How can a small protein grip a surface where oily and aromatic side chains lie among histidines, glutamines and exposed backbone? Burying nonpolar groups is favorable, but polar groups stripped of water need new partners. That is the problem at this site on the PpiC domain-containing protein from Nitratifractor sp.

Target sequence: MFKAPEQVHARHILVKSEKEAKEIIDALKALKGDKLKAKFVELAKAKSTGPSGPKGGDLGYFGKGQMVKEFQDAAFALKNGELTTAPVKTQFGYHIIFVEDKKPAGVAPFEQVKKSIMAKMRQEQFKKVVDDAINKEKASVKVSNSLESSDSNTTK

Starting minibinder, 67 residues: MSFEEIMEEYRRRMENAESPEEVDRYFDELVRKLEENGYPPIDGLPEGYRVKDAAMERIERERRRRQ

Folding the sequences together gives this model.
């Protein structure tokens, strides 16, 4: 229940040239907040060779042990709202990484579940209607395009 | 095969898997398939792990219900 590993929500831009990666970092390094995110998304769509480029480089949340070491080490060294200050080399090319959010180990899932549970406890009738109406067996087959707000479509 | 097609195919395979061993095998195949088609696995691993974990949890729930 409380065994969530540390996770980061990150975006990346992948390019084949170190020079181009440095140019991208230079274009981004003076920006903060929403302007940084918006420009990062724009440059990912325009320049990234990775499949996430059309989605602004969005990888969603991932934990340690889920990525190649060079990428993981760089991503987990960043704070919320930061980007890499030098290109990150992997066997796939050069990455620029931007961290939107970090969840510390063992805490973030509980806090999010706690808020959701407290809101739903006062709505027992609503919970019963959802259980009856959605037919959770069918929902496991059709989850990709239905209301699963906790983890679906958060990869953007 | 496109990146999205590969991700969807292996999502479907893992969602229909009947054992933890099958889920692990399909996950390994997903990674291999991405590399074979020239895609860096980095872009697929976060979703791949989410699907793998959900499938493992479903299989565990189904095992408990039968007992």
């Amino acid at each position: 229940m409380f065994k969530a590993p540390e996770q980061v929500h990150a975006r990346h831009i992948l390019v084949k040239s170190e020079k181009e990666a440095k140019e991208i970092i230079d274009a981004l390094k003076a920006l903060k907040g929403d302007k940084l995110k918006a420009k990062f998304v724009e440059l990912a769509k325009a320049k990234s060779t990775g499949p996430s480029g059309p989605k602004g480089g969005d990888l969603g949340y991932f934990g340690k042990g889920q990525m190649v070491k060079e990428f993981q080490d760089a991503a987990f060294a960043l704070k919320n709202g930061e980007l890499t200050t030098a290109p990150v080399k992997t066997q796939f090319g050069y990455h620029i990484i931007f961290v939107e959010d970090k969840k510390p180990a063992g805490v973030a899932p509980f806090e999010q579940v706690k808020k959701s549970i407290m809101a739903k406890m006062r709505q027992e009738q609503f919970k019963k209607v959802v259980d009856d109406a959605i037919n959770k067996e069918k929902a496991s087959v059709k989850v990709s395009n239905s209301l699963e707000s906790s983890d679906s479509n958060t990869t953007k | 095969m496109s990146f999205e097609e590969i991700m969807e195919e292996y999502r479907r395979r893992m969602e229909n898997a009947e054992s933890p061993e099958e889920v692990d095998r399909y996950f390994d195949e997903l990674v291999r398939k991405l590399e074979e088609n020239g895609y860096p696995p980095i872009d697929g691993l976060p979703e791949g792990y989410r699907v793998k974990d959900a499938a493992m949890e479903r299989i565990e729930r189904e095992r408990r219900r039968r007992q």

All structures and outcomes here are computed, and none has been measured. Each variant is compared with the parent sequence, the best design so far, and its edits carry forward only where stated. Edits are always in the binder, and target residues are marked as such.

Problem. Is predicted binding better after p.Asp43Glu + p.Arg50Met, or not?

Solution. Not. It's far worse. In the parent sequence, Asp43 hydrogen-bonds to target His12 and Ser52, and Arg50 to the backbone of target Tyr61. The variant cannot be placed reliably. Glutamate may overreach, and methionine cannot donate arginine's hydrogen bond, but the two effects are inseparable here.

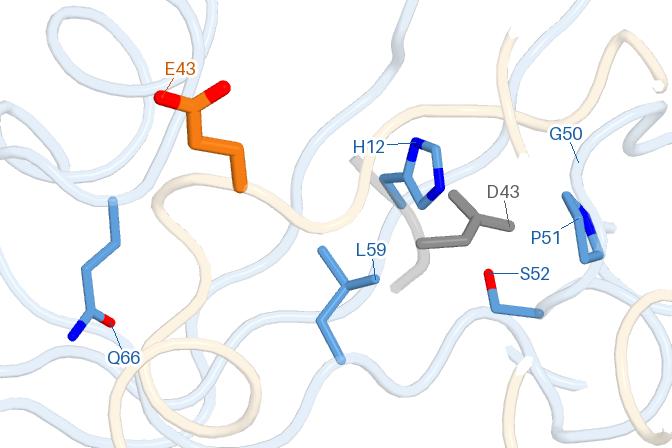
The p.Asp43Glu edit, overlaid on the earlier pose near target His12 and Ser52, with the old side chain gray, the new orange and the target blue. In every panel, a dashed line is a polar contact in that particular model; some don't hold up in repeat predictions, and the text doesn't count them.

Problem. With p.Arg50Ile, is modelled binding tightened or loosened?

Solution. Greatly loosened, by the look of it. No dependable pose emerges. Isoleucine's branched hydrocarbon cannot bond to the backbone of target Tyr61 and may suit this third-helix position poorly.

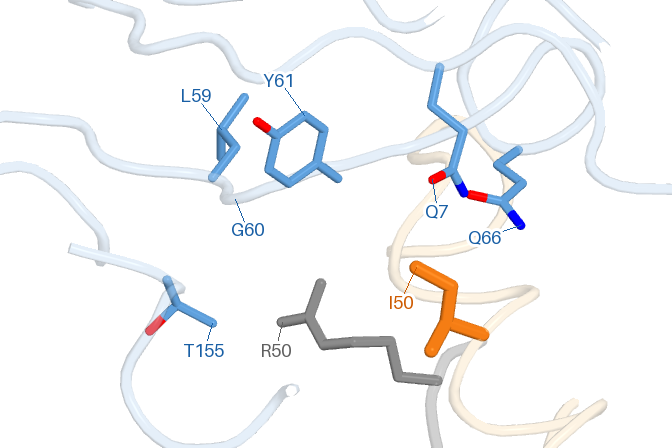
The p.Arg50Ile edit, overlaid on the earlier pose near target Leu59 and Tyr61.

Problem. Is p.Asp53Asn harmful or helpful to predicted binding?

Solution. Helpful, apparently, and it joins the parent sequence. Asp53, in the third helix, has no stable contact, whereas Asn53 grazes target Gln66. The binder shifts, and Arg50 loses its backbone hydrogen bond. Removing a negative charge may matter more than so faint a touch.

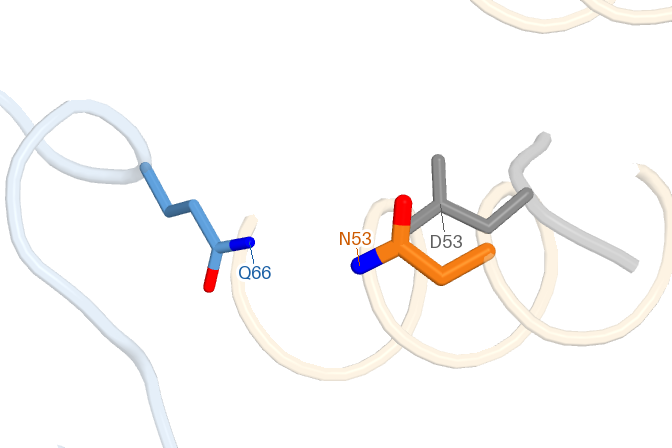
The p.Asp53Asn edit beside target Gln66.

Problem. Is computed binding better after p.Glu62Asp, or not?

Solution. Not. It's worse. Neither residue steadily touches the target, so contacts offer no explanation. Aspartate's lower helix propensity might unsettle the third helix.

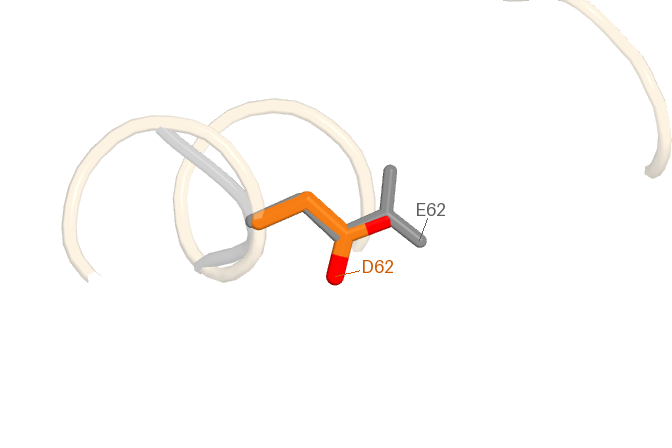
The p.Glu62Asp edit, with no target residue close enough to draw.

Problem. With p.Asp24Glu + p.Ile42Val, is binding expected to tighten or loosen?

Solution. To tighten, and both edits are kept. Position 24, in the second helix, stays out of contact. Ile42 rests against target Met67, Val68, Phe71 and Phe92; Val42 gives up the last but adds target His12, Leu59 and His95, while Asp43 leaves target Leu59. The smaller hydrophobe plausibly seats better, though neither edit is tested alone.

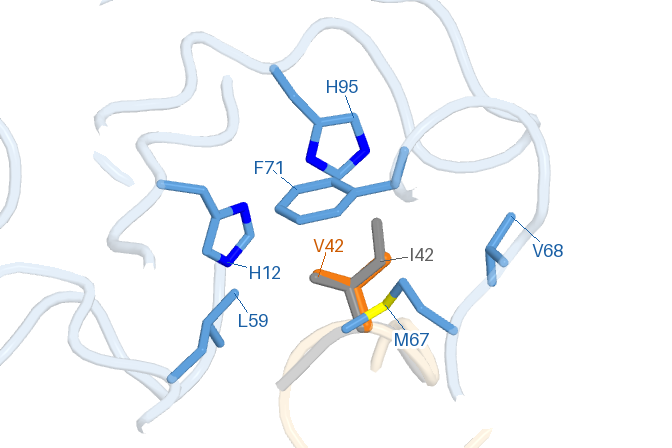
The p.Ile42Val edit among target His12, Met67, Phe71 and His95.

Problem. Is p.Leu45Val + p.Gln67Glu harmful or helpful?

Solution. Harmful, the prediction suggests. Leu45 leans on target Met67, but Val45 meets target Gln66 instead, and Val42 loses target His12, Leu59 and Val68. The binder's last residue makes no lasting contact either way. Leucine's longer reach may help seat the helix.

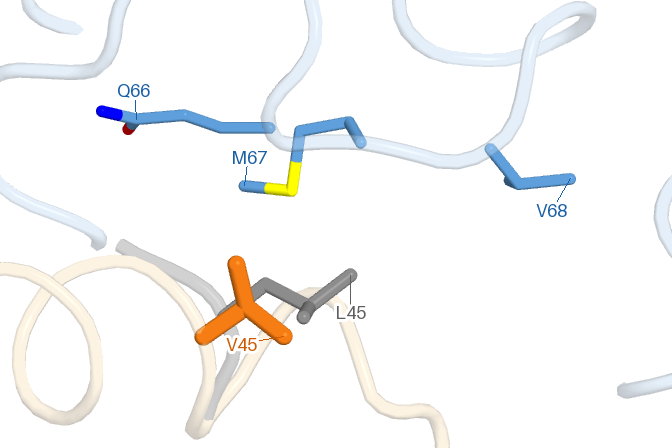
The p.Leu45Val edit near target Gln66, Met67 and Val68.

Problem. Is modelled binding better after p.Glu35Asn + p.Pro41Ser, or not?

Solution. Not. It's worse. Glu35 and Pro41 both lie against target Phe92; Asn35 lets go and Ser41 only brushes it. The pose moves, with Val42 trading target Val68 for Phe92. Thinner cover over that aromatic ring, from either edit, is a possible cause.

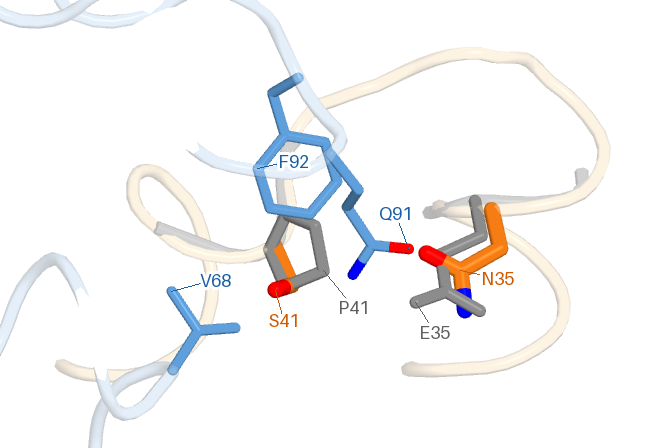
The p.Glu35Asn + p.Pro41Ser edits near target Gln91 and Phe92.

Problem. With p.Arg50Tyr, is predicted binding tightened or loosened?

Solution. Loosened, by the look of it. Neither side chain holds a steady contact, yet the binder shifts and Val42 loses target His12, Val68 and His95. The bulky ring may disturb the fit indirectly.

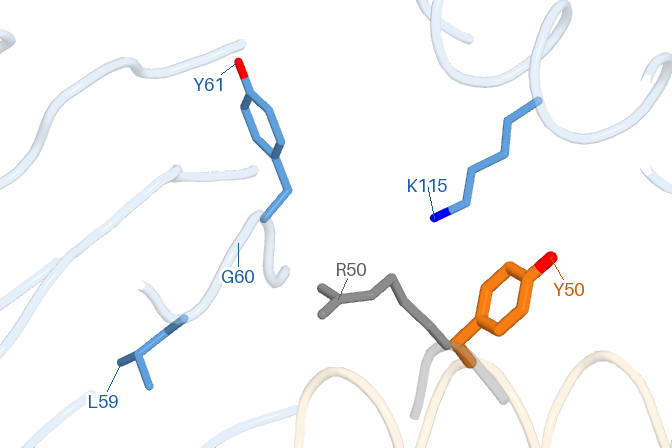
The p.Arg50Tyr edit near target Leu59, Gly60 and Tyr61.

Problem. Is p.Phe3Asp + p.Arg64Ala harmful or helpful to computed binding?

Solution. Very harmful, apparently. No convincing pose remains. Phe3, in the first helix, covers target Pro51, while Arg64 has no regular partner. Swapping an aromatic ring for a charge beside proline is the likelier cause, although the pair cannot prove it.

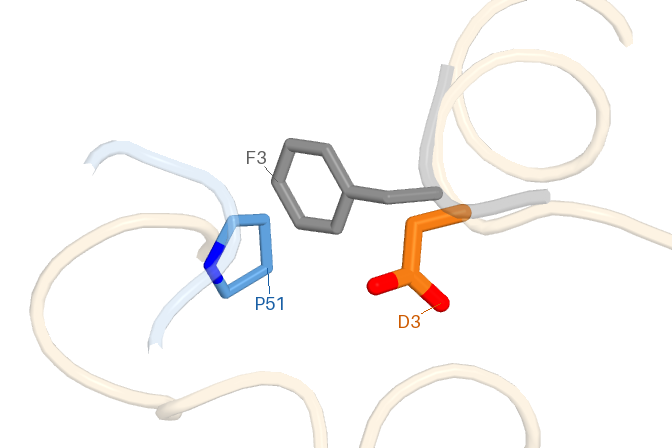
The p.Phe3Asp edit, overlaid on the earlier pose beside target Pro51.

Problem. Is predicted binding better after p.Arg50Thr, or not?

Solution. Not better; about unchanged, so Arg50 stays. Neither residue engages the target consistently. With its backbone hydrogen bond already gone, arginine seems replaceable by a small polar residue, though not by tyrosine.

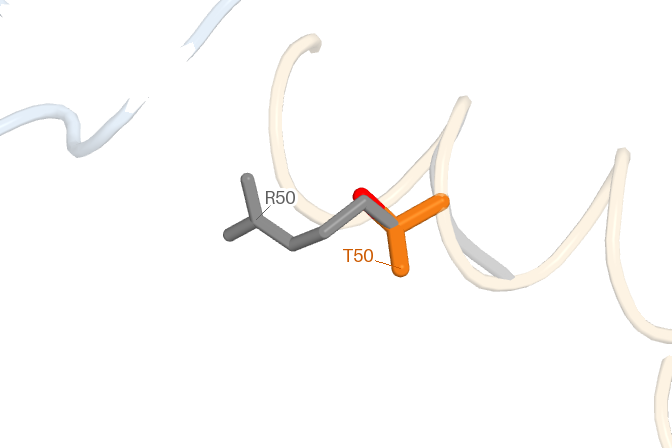
The p.Arg50Thr edit, with no target residue within drawing range.

Problem. With p.Arg61Gly + p.Arg64His, is modelled binding tightened or loosened?

Solution. Seemingly neither, and the parent sequence stands. Both positions lie late in the third helix without persistent target contacts before or after, which may be why even flexible glycine is tolerated.

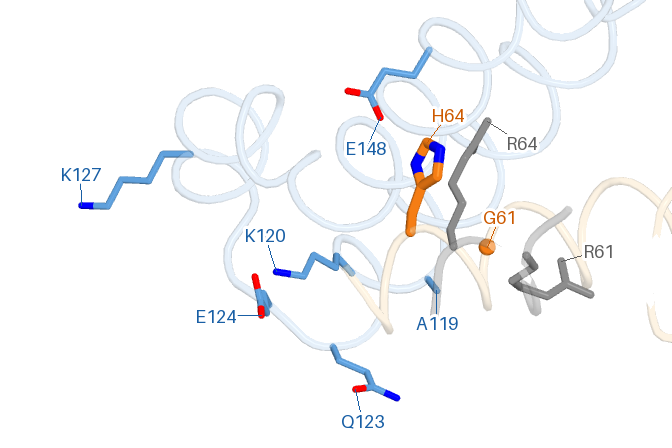
The p.Arg61Gly + p.Arg64His edits with target Lys120, Gln123 and Glu124.

Problem. Is p.Leu34Val + p.Val42Pro harmful or helpful?

Solution. Severely harmful, as modelled. The binder finds no trustworthy placement. Leu34 sits off the interface, whereas Val42 nestles among target His12, Met67, Phe71 and their neighbors. Proline could distort the backbone there, though shortening Leu34 might also disturb the binder's fold.

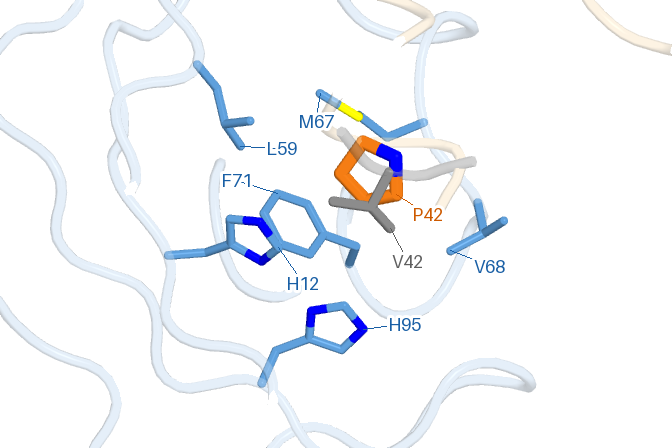
The p.Val42Pro edit among target His12, Met67 and Phe71.

Problem. Is computed binding better after p.Tyr49Gln, or not?

Solution. Not. It's much worse. Tyr49, in the third helix, lies along target Gln66 and hydrogen-bonds to the backbone of target Gly65. With glutamine the pose becomes uncertain, suggesting that a flexible amide cannot replace the ring's reach and flat face.

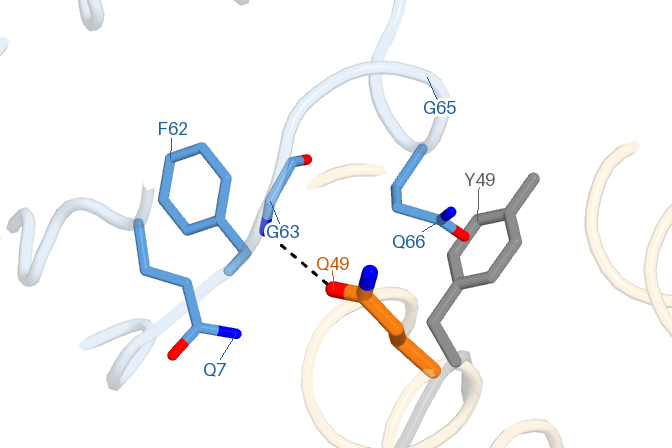
The p.Tyr49Gln edit near target Gly65 and Gln66.

Problem. With p.Pro40Ser + p.Pro41Val, is predicted binding tightened or loosened?

Solution. Tightened, by the look of it, and both edits enter the parent sequence. In the loop, Ser40 keeps proline's contact with target Phe92 but drops target Leu14 and Pro51. Val41, opening the third helix, stays on target Phe92. Glu35 gains a hydrogen bond to target Gln91, Val42 exchanges target Leu59 for Phe92, and Asp43 regains target Leu59. Replacing the rigid prolines may let this junction settle more favorably.

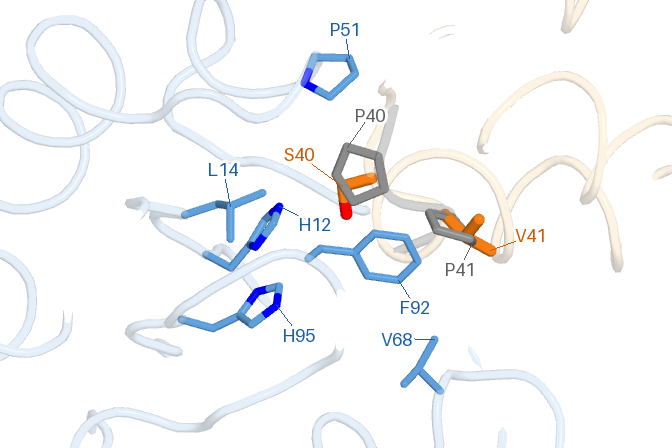
The p.Pro40Ser + p.Pro41Val edits near target Leu14, Pro51 and Phe92.

Problem. Is p.Val42Thr harmful or helpful to expected binding?

Solution. Harmful, apparently. Thr42 retains target Met67, Val68, Phe71 and His95 but loses target His12 and Phe92. Threonine resembles valine with a hydroxyl replacing a methyl, so the penalty probably reflects burying a polar group in largely oily surroundings.

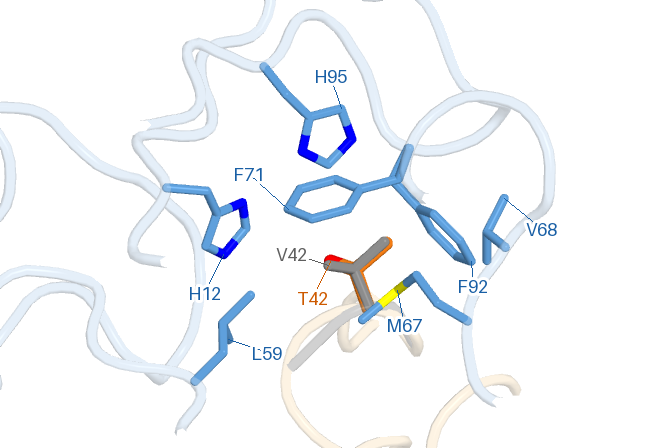
The p.Val42Thr edit among target His12, Phe71 and Phe92.

Problem. Is modelled binding better after p.Phe3Gln, or not?

Solution. Not. It's far worse. Without the Phe3 ring against target Pro51, no reliable pose forms. Aromatic faces pair well with proline, and this lone edit supports the suspicion raised by aspartate at the same position.

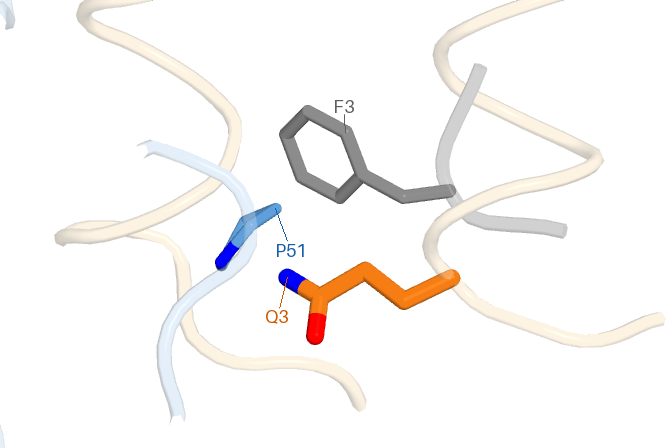
The p.Phe3Gln edit beside target Pro51.

Problem. With p.Asp43Gly, is computed binding tightened or loosened?

Solution. Sharply loosened, it seems. Asp43 hydrogen-bonds to target His12 and to both side chain and backbone of target Ser52. Glycine removes the carboxylate, and the pose is unresolved. Together with the glutamate variant, this hints that both the acidic group and its reach matter.

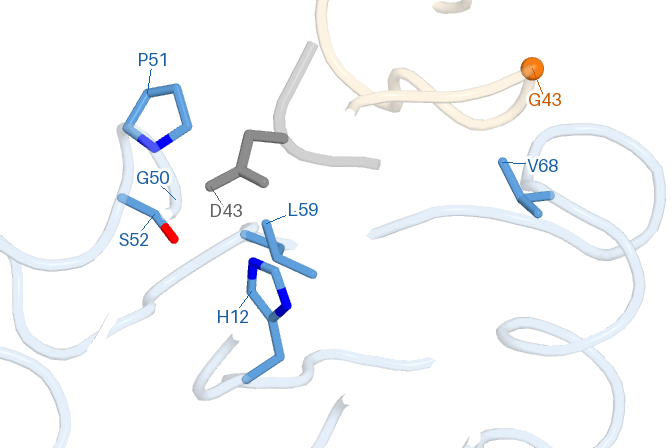
The p.Asp43Gly edit, overlaid on the earlier pose near target His12 and Ser52.

Problem. Is p.Ser40Glu + p.Leu45Ala harmful or helpful to predicted binding?

Solution. Very harmful, apparently. Ser40 touches target Phe92 and Leu45 touches target Met67, but the variant has no credible placement. A charge beside the ring, lost cover over the methionine, or both could be responsible.

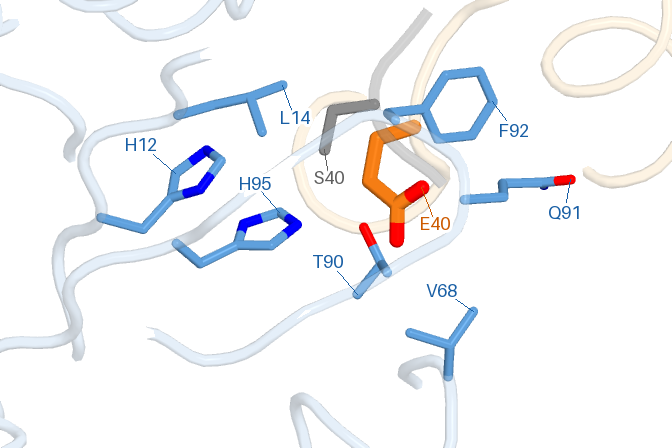
The p.Ser40Glu edit near target Leu14, Gln91 and Phe92.

The best design carries p.Asp24Glu + p.Pro40Ser + p.Pro41Val + p.Ile42Val + p.Asp53Asn. It has a confidently modelled interface and is predicted to bind far better than the start.

Final sequence: MSFEEIMEEYRRRMENAESPEEVERYFDELVRKLEENGYSVVDGLPEGYRVKNAAMERIERERRRRQ

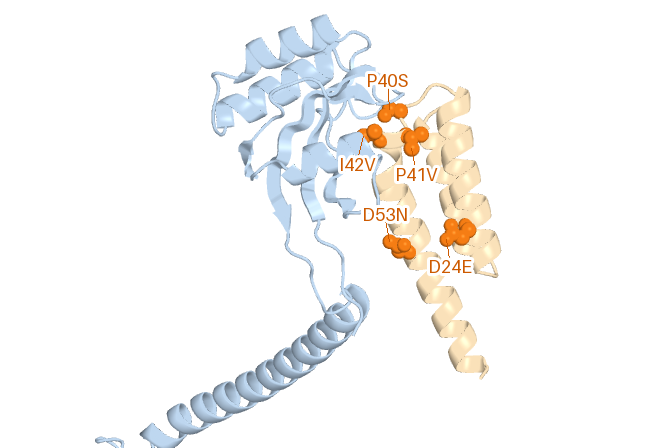
The final complex, target pale blue and binder pale orange, with side chains that differ from the start as orange spheres.

The predictions favor a compact hydrophobe, valine, at binder position 42 against target Met67, Val68 and Phe71, beside Asp43 bonding to target His12 and Ser52. They favor aromatic rings at positions 3 and 49, on target Pro51 and Gln66 respectively. Paired edits also support leucine at 45 on target Met67, and Ser40 with Val41 around target Phe92, with Glu35 reaching target Gln91. At 53, neutral asparagine fares better than aspartate. The predictions argue against polar replacements at 3 or 42, removing the ring at 49 or the carboxylate at 43, bulky hydrophobes at 50 and, less certainly, shortening Leu45 or placing proline at 42.